# Substitutions in a nanobody against a Gcp-like domain-containing protein

The target was a Gcp-like domain-containing protein from Mycoplasmatota.

Target sequence: MNLFYDTCLDDLVIILFDQHFNLIAFKKIDKLNKKVDVVPKLTKDILDENNLNINNIKSFYLNIGPGSFTGSRIAVTYLKTIAQILKTDIYTTTSYLLINKQTKNHIIYLKSSKYSCYEIILDQNKNVISTSLIQNKQIDEINYTDLIYNFSNYLDIFTKVDNLENLKVMYFHEPQIGDIK

Starting nanobody (VHH), numbered sequentially along the chain: QVQLQESGGGLVQAGDSLRLSCAASGRGFSINYMGWFRQAPGKEREFVAGIEFSDGKAHYADFVKGRFTISRDNVKNTVYLQMNSLKPEDTAVYYCAADIVRRIGGKKEYDLYWGQGTQVTVSS

The two are predicted to dock like this:
């Protein structure tokens, strides 16, 4: 059994799939600001509803950002703690790799505020060339229906974490004093 | 609780057609997406077709392209699978799945529900 988490953007998404990445169940909550207590609760609910416990999970898959500063940290902190105890494997992707996989666009617009977004430009190998704050641009959103029902197609954008001490959030830029809350 | 009720399965001959239906019943929900999966004996469950309830955009697995058509009825909370030109290889239990939306504390919450399955048997 495997679990996927995305807490980085506006929504909370948790997906349960079998060893062959066939869909078993999912939980999604739109536009959830306070995710910290909800992530453990939904994890318990999805496992209990499927007669599983956390020991039955072979691997975690997660989006590490960029996204909201607090939202990006929740899944990383929660899953890192579990994986240290249970020796669970962790695989990571990013918000821009998820969107690139769905759209094939190499220019990606992620929410910053009501009227501004980050423009992220990718090279042909999907490495970030630049990140810029811009005004009045429509943001890109992840199509979670496609992700949920076709998860095995996304395996190529995930990278295994070899050392849990190296697992960290992907930020739009390096944190500055005013950015840390 | 939401319940899914499948119907329309049965025994048919190769080349025949069947129409599967799945109705979602219960209170206080709407449907985001519904679809069909199938599982033949000794095989894994596989996606067949799905439809977005908001705009009717349909998705099909490659192996059923051109033979099956999915549709929905927003009023009845029902999805239909029209299966034409059936082959013995289509023999399986067909499961309805529904992406169910509720408002809880002013937030949309989404869950996946599965039907009990309906047997489709295609003889040569």
């Amino acid at each position: 059994m495997n679990l996927f988490y995305d807490t980085c953007l506006d929504d909370l998404v948790i997906i349960l799939f079998d060893q062959h990445f066939n869909l078993i169940a999912f939980k999604k909550i739109d536009k959830l600001n306070k995710k910290v207590d909800v992530v453990p609760k939904l994890t318990k609910d999805i496992l209990d509803e499927n007669n599983l416990n956390i020991n039955n999970i072979k691997s975690f898959y997660l989006n590490i950002g960029p996204g909201s500063f607090t939202g990006s940290r929740i899944a990383v902190t929660y899953l890192k703690t579990i994986a240290q105890i249970l020796k669970t494997d962790i695989y990571t992707t990013t918000s821009y790799l998820l969107i690139n996989k769905q759209t094939k666009n190499h220019i990606i617009y992620l929410k910053s505020s009501k009227y501004s977004c980050y423009e992220i430009i990718l090279d042909q190998n999907k490495n970030v060339i630049s990140t810029s704050l811009i005004q009045n641009k429509q943001i890109d959103e992840i199509n979670y229906t496609d992700l949920i029902y076709n998860f095995s197609n996304y395996l190529d954008i995930f990278t295994k974490v070899d050392n849990l001490e190296n697992l960290k959030v992907m930020y739009f830029h390096e944190p500055q004093i005013g950015d840390i809350k | 609780q939401v319940q899914l009720q499948e119907s329309g399965g049965g025994l048919v001959q190769a080349g025949d057609s069947l129409r599967l239906s799945c109705a979602a019943s219960g209170r206080g929900f709407s449907i985001n997406y519904m679809g069909w999966f199938r599982q033949a004996p000794g095989k894994e469950r596989e996606f067949v077709a799905g439809i977005e309830f908001s705009d009717g955009k349909a998705h099909y697995a490659d192996f059923v392209k051109g033979r099956f058509t999915i549709s929905r009825d927003n009023v009845k909370n029902t999805v239909y699978l029209q299966m034409n030109s059936l082959k013995p290889e289509d023999t399986a239990v067909y499961y309805c799945a529904a992406d169910i939306v509720r408002r809880i504390g002013g937030k949309k919450e989404y869950d996946l529900y599965w039907g009990q399955g309906t047997q489709v048997t295609v003889s040569s």

Every structure and binding outcome below was predicted by computation, and none was measured in an assay.

## 1. D99E

The CDR3 substitution D99E ranked better than the starting design, and this mutant became the incumbent. Aspartate had rested against target F26. Glutamate kept that contact and added a hydrogen bond to target Y149. With the charge unchanged, the likely benefit was reach, the extra methylene bringing the carboxylate within range of the tyrosine hydroxyl.

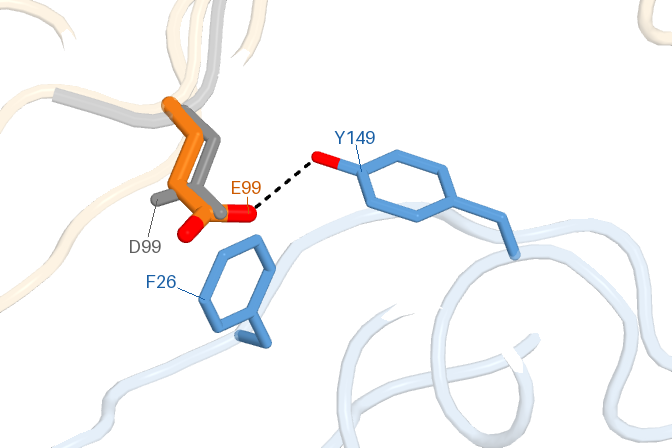
Binder substitution D99E, with the old side chain in gray, the new one in orange, and target F26 and Y149 in blue. In every panel, a dashed line is a polar contact in that particular model; the description keeps to bonds found in a majority of the models.

## 2. D111M

The calculation disfavored D111M, also in CDR3, so aspartate stayed. It had formed a salt bridge with target K27, whereas methionine only grazed target F26 and K27. The mutant apparently gave up a charge pair for very little hydrophobic contact.

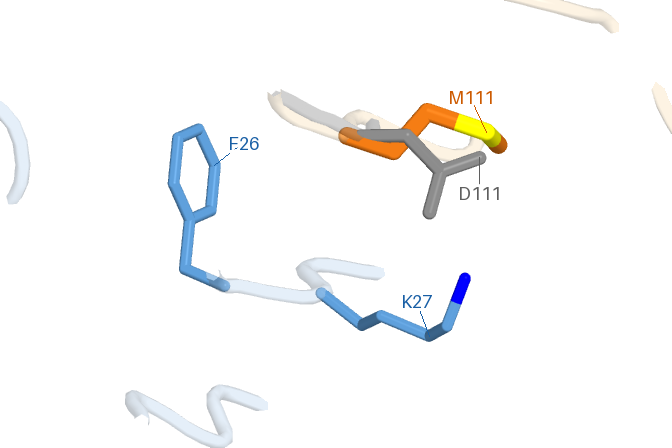
Binder substitution D111M beside target F26 and K27.

## 3. K107H

K107H in CDR3 was expected to help and was carried forward. Lysine had leaned on target I29. Histidine touched both I29 and L32 and hydrogen-bonded to the target backbone at D30 and K31, suggesting that a compact polar ring suited this loop.

Nearby, binder K108 gained a backbone hydrogen bond to target D30. Binder Y110 lost its hydrogen bond and packing with D30, and binder R45 lost its hydrogen bond to the backbone of target L23.

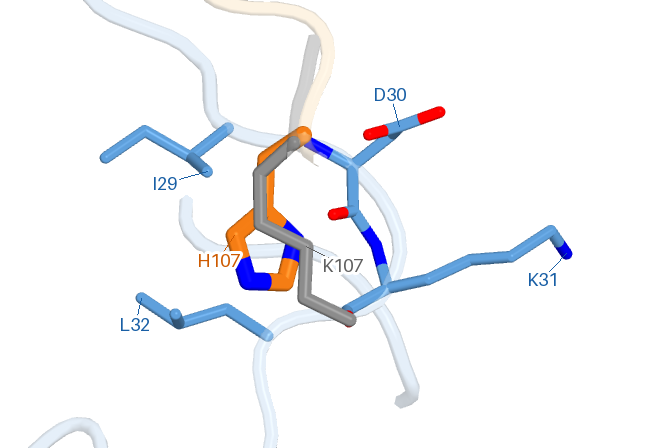
Binder substitution K107H with target I29, D30, K31 and L32.

## 4. D111W

D111W ranked far below the incumbent and was dropped. Tryptophan removed the salt bridge to target K27 and, despite its size, made only glancing contact with target F26 and K27. Added packing between binder F37 and target Y149 did not compensate. As with methionine, the missing negative charge was a plausible cause.

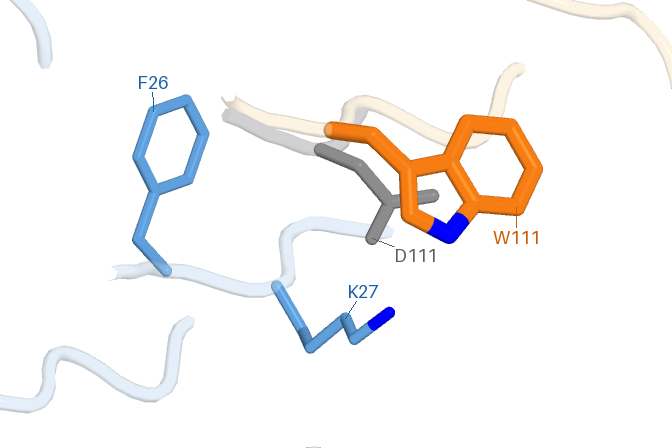
Binder substitution D111W next to target F26 and K27.

## 5. D111E

With D111E the ranking was essentially unchanged, and the incumbent kept aspartate. Glutamate preserved the salt bridge to target K27, although it also lay near the like charge of target E49. Charge seemed to matter more here than exact length.

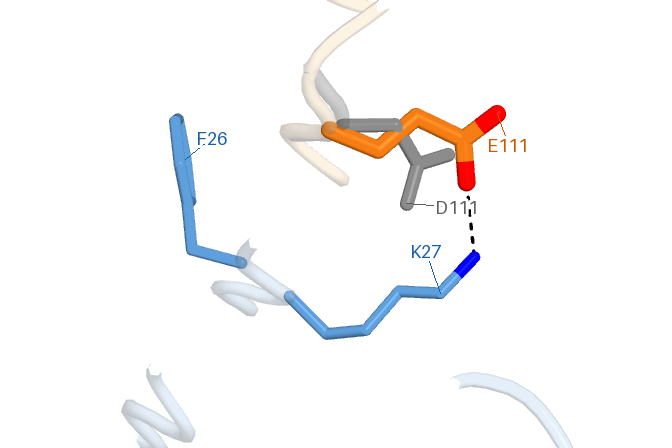
Binder substitution D111E with target F26 and K27.

## 6. E99D

The reversion E99D ranked worse, leaving glutamate in place. Aspartate still touched target F26 but lost the hydrogen bond to target Y149. This mirrored the first mutant and supported the argument from reach, now with binder H107 present.

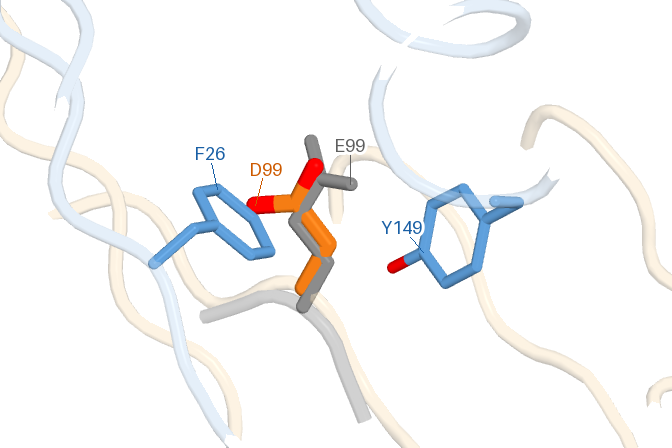
Binder substitution E99D beside target F26 and Y149.

## 7. L112G

L112G in CDR3 was strongly disfavored and was not kept. Leucine had nestled against target L23, A25 and F26. The glycine mutant could not be placed reliably on the target, so its contacts were unknown. Removing the side chain probably uncovered this hydrophobic patch and may also have loosened the binder loop.

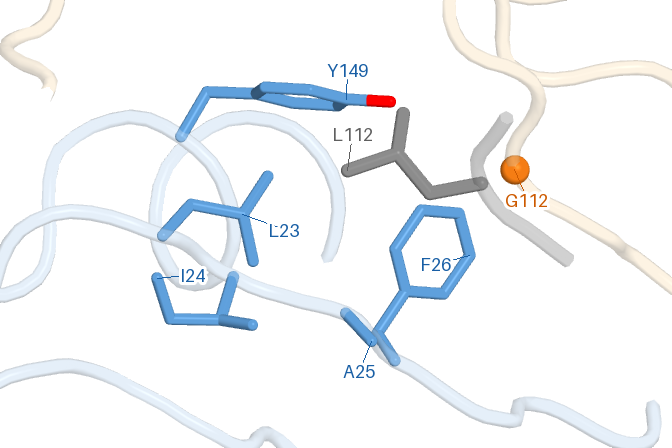
Binder substitution L112G with target L23, I24, A25, F26 and Y149.

## 8. Y110K

Y110K in CDR3 was expected to hurt greatly, and tyrosine remained. Tyrosine had lain against target F26 and K28 while its backbone hydrogen-bonded to that of K28. Lysine kept the backbone bond and formed a salt bridge with target D30, but lost the packing and put a positive charge near K28. Binder H107 and K108 also lost hydrogen bonds to D30. Together these costs apparently outweighed the new charge pair.

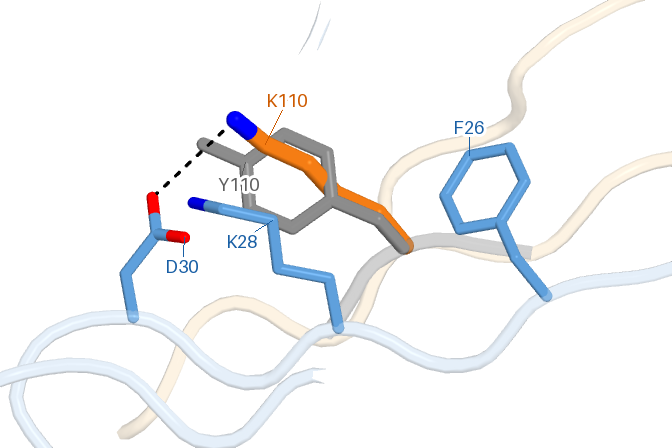
Binder substitution Y110K among target F26, K28 and D30.

## 9. H107Q

H107Q ranked lower than the incumbent and was set aside. Glutamine still touched target I29, but lacked histidine's contact with L32 and its hydrogen bonds to the target backbone at D30 and K31. Binder K108 lost a backbone hydrogen bond to D30, while binder Y110 regained its hydrogen bond and packing there. Polarity alone did not appear to replace the imidazole ring.

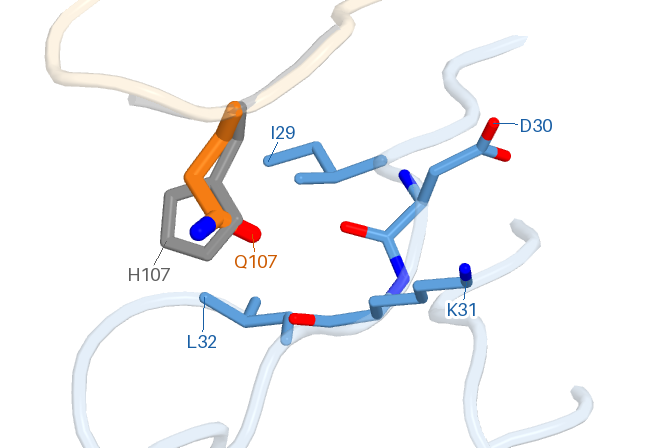
Binder substitution H107Q alongside target I29, D30, K31 and L32.

## 10. Y110Q

The Y110Q mutant ranked far worse and was discarded. Glutamine retained the backbone hydrogen bond and packing with target K28, but no longer reached target F26. Losing that aromatic contact may have contributed, and the result showed that this position could suffer badly without any charge repulsion.

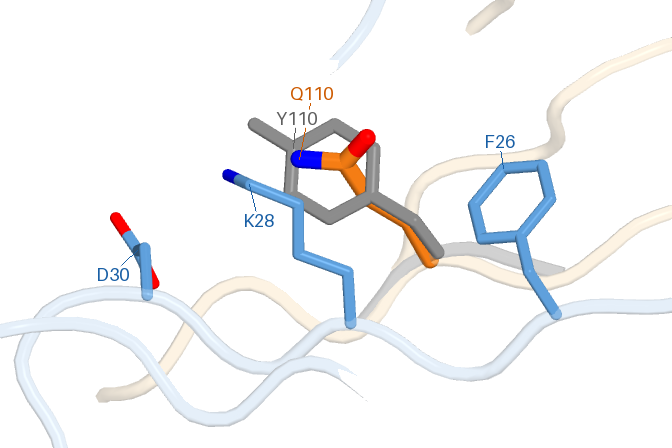
Binder substitution Y110Q with target F26, K28 and D30.

## 11. Y110F

Y110F came out about level with the incumbent and was not adopted. Phenylalanine reproduced tyrosine's packing against target F26 and K28, along with the backbone hydrogen bond to K28. The hydroxyl seemed to add little in this background.

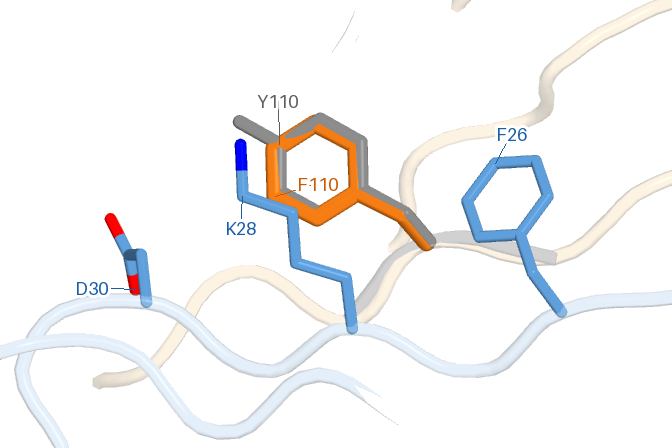
Binder substitution Y110F beside target F26, K28 and D30.

## 12. Y110H

The calculation strongly favored Y110H, which became the new incumbent. Histidine kept the backbone hydrogen bond and packing with target K28. It gave up target F26 but settled against target D30 and hydrogen-bonded to it. Elsewhere, binder E52 gained contact with target T145, and binder K108 lost a backbone hydrogen bond to D30.

Contact with F26 was therefore not indispensable at this position. The smaller ring plausibly offered K28 a flat surface while aiming a hydrogen-bond donor at D30.

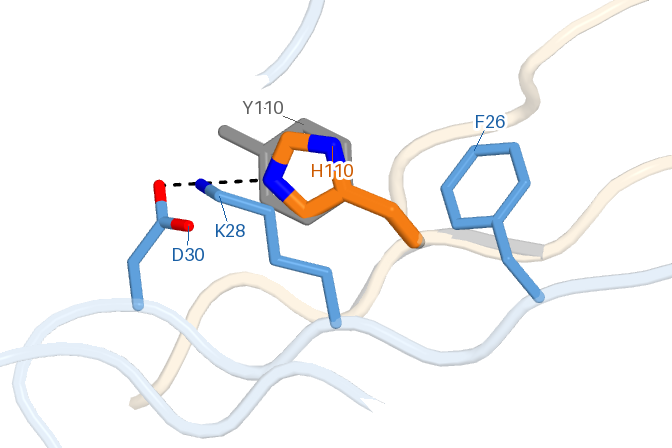
Binder substitution Y110H among target F26, K28 and D30.

## 13. Y33F

In CDR1, Y33F was expected neither to help nor to hurt, so tyrosine stayed. Either ring sat against the helical target residues T145 and Y149, suggesting that the contact did not depend on the hydroxyl.

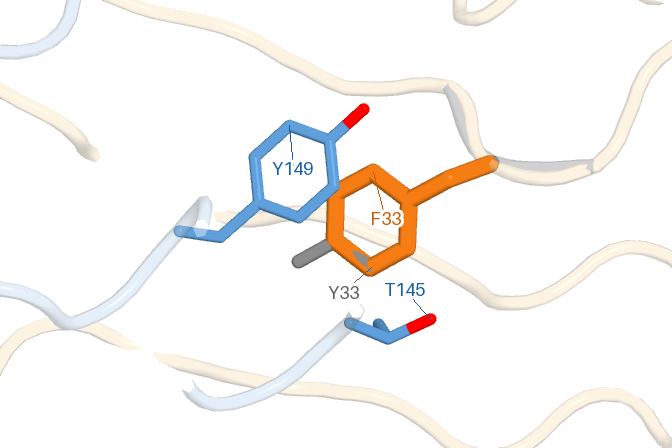
Binder substitution Y33F next to target T145 and Y149.

## 14. H110S

H110S ranked worse, and histidine was retained. Serine preserved the backbone hydrogen bond with target K28 but lost the packing against target K28 and D30 and the hydrogen bond to D30. Binder K108 recovered a backbone hydrogen bond to D30. Serine was probably too short to engage these side chains, although the contacts did not explain why its drop was milder than those of lysine and glutamine against tyrosine.

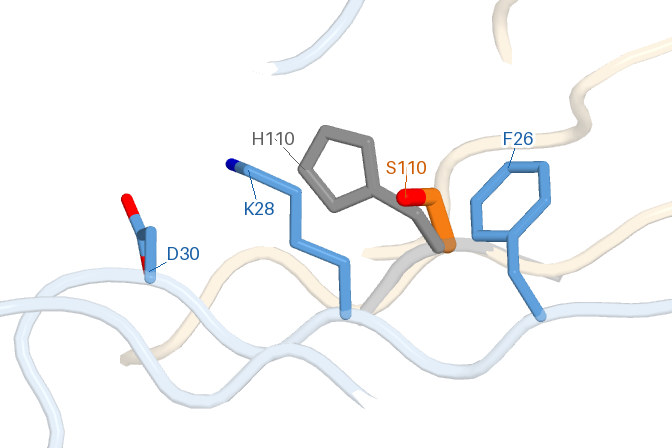
Binder substitution H110S with target F26, K28 and D30.

## 15. N32K

N32K in CDR1 left the ranking about where it was and was not carried forward. Asparagine had only brushed target T145. Lysine hydrogen-bonded to it, but binder E52 lost its contact with the same threonine, so the gain and loss may have cancelled.

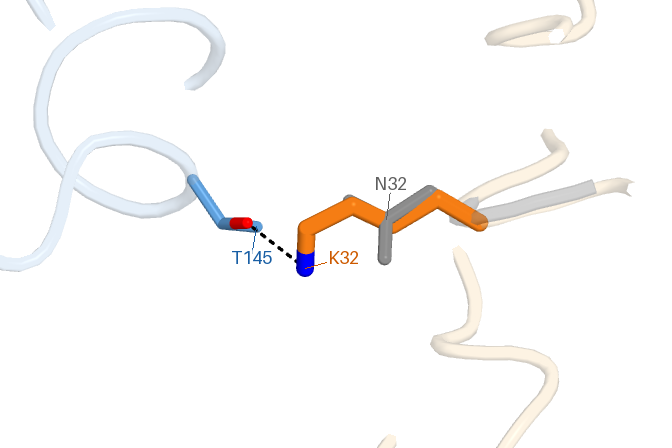
Binder substitution N32K beside target T145.

## 16. E99M

E99M was heavily disfavored by the calculation, and the incumbent stood. Methionine kept contact with target F26 and spread across target T145, I148 and Y149, but lost glutamate's hydrogen bond to Y149. Binder F47 gained contact with Y149, while binder E52 lost T145. Broader hydrophobic contact apparently could not replace a well-placed carboxylate.

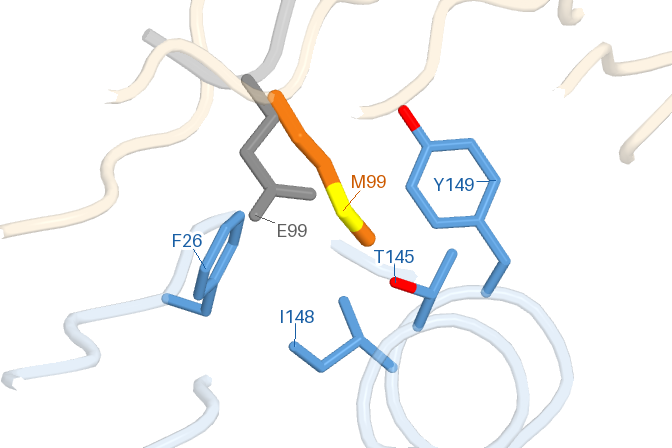
Binder substitution E99M with target F26, T145, I148 and Y149.

## The final design and what the predictions favored

The best design was D99E+K107H+Y110H. It ranked far better than the start, and its interface was predicted with confidence.

Final sequence: QVQLQESGGGLVQAGDSLRLSCAASGRGFSINYMGWFRQAPGKEREFVAGIEFSDGKAHYADFVKGRFTISRDNVKNTVYLQMNSLKPEDTAVYYCAAEIVRRIGGHKEHDLYWGQGTQVTVSS

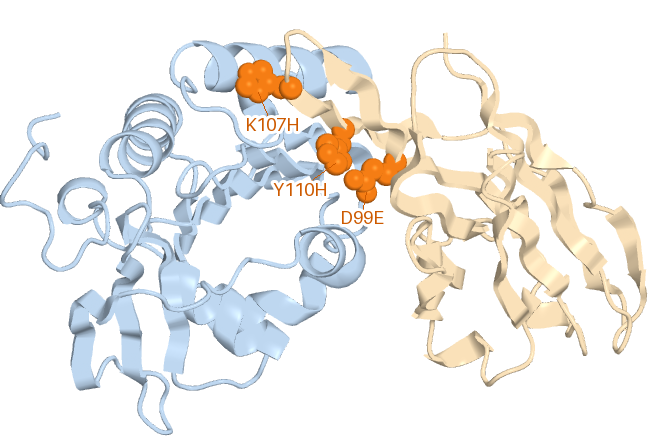
The whole final complex, with the target in pale blue, the binder in pale orange, and the side chains changed by D99E+K107H+Y110H as orange spheres.

CDR3 carried most of the modelled interface, running along the target strand from I24 to I29 and into the following loop. The backbones of binder H110 and K108 paired with those of target K28 and D30, binder E109 touched target I29, and framework W114 hydrogen-bonded to the backbone of target I24. Framework E44 met target H20 but sat near the like charge of target D18, a pairing that was never tested.

The predictions favored glutamate at binder position 99, long enough to reach target Y149, and either acidic residue at 111, opposite target K27. They preferred histidine at binder positions 107 and 110, where it combined packing with hydrogen bonds around target D30. They also favored keeping leucine at 112 over target L23, A25 and F26, although only glycine was compared. At binder position 33, tyrosine and phenylalanine served about equally against target T145 and Y149.

The changes to avoid, by these calculations, were swapping the acids at binder positions 99 or 111 for hydrophobic residues, shortening 99, removing the side chain at 112, and placing glutamine at 107 or lysine, glutamine or serine at 110.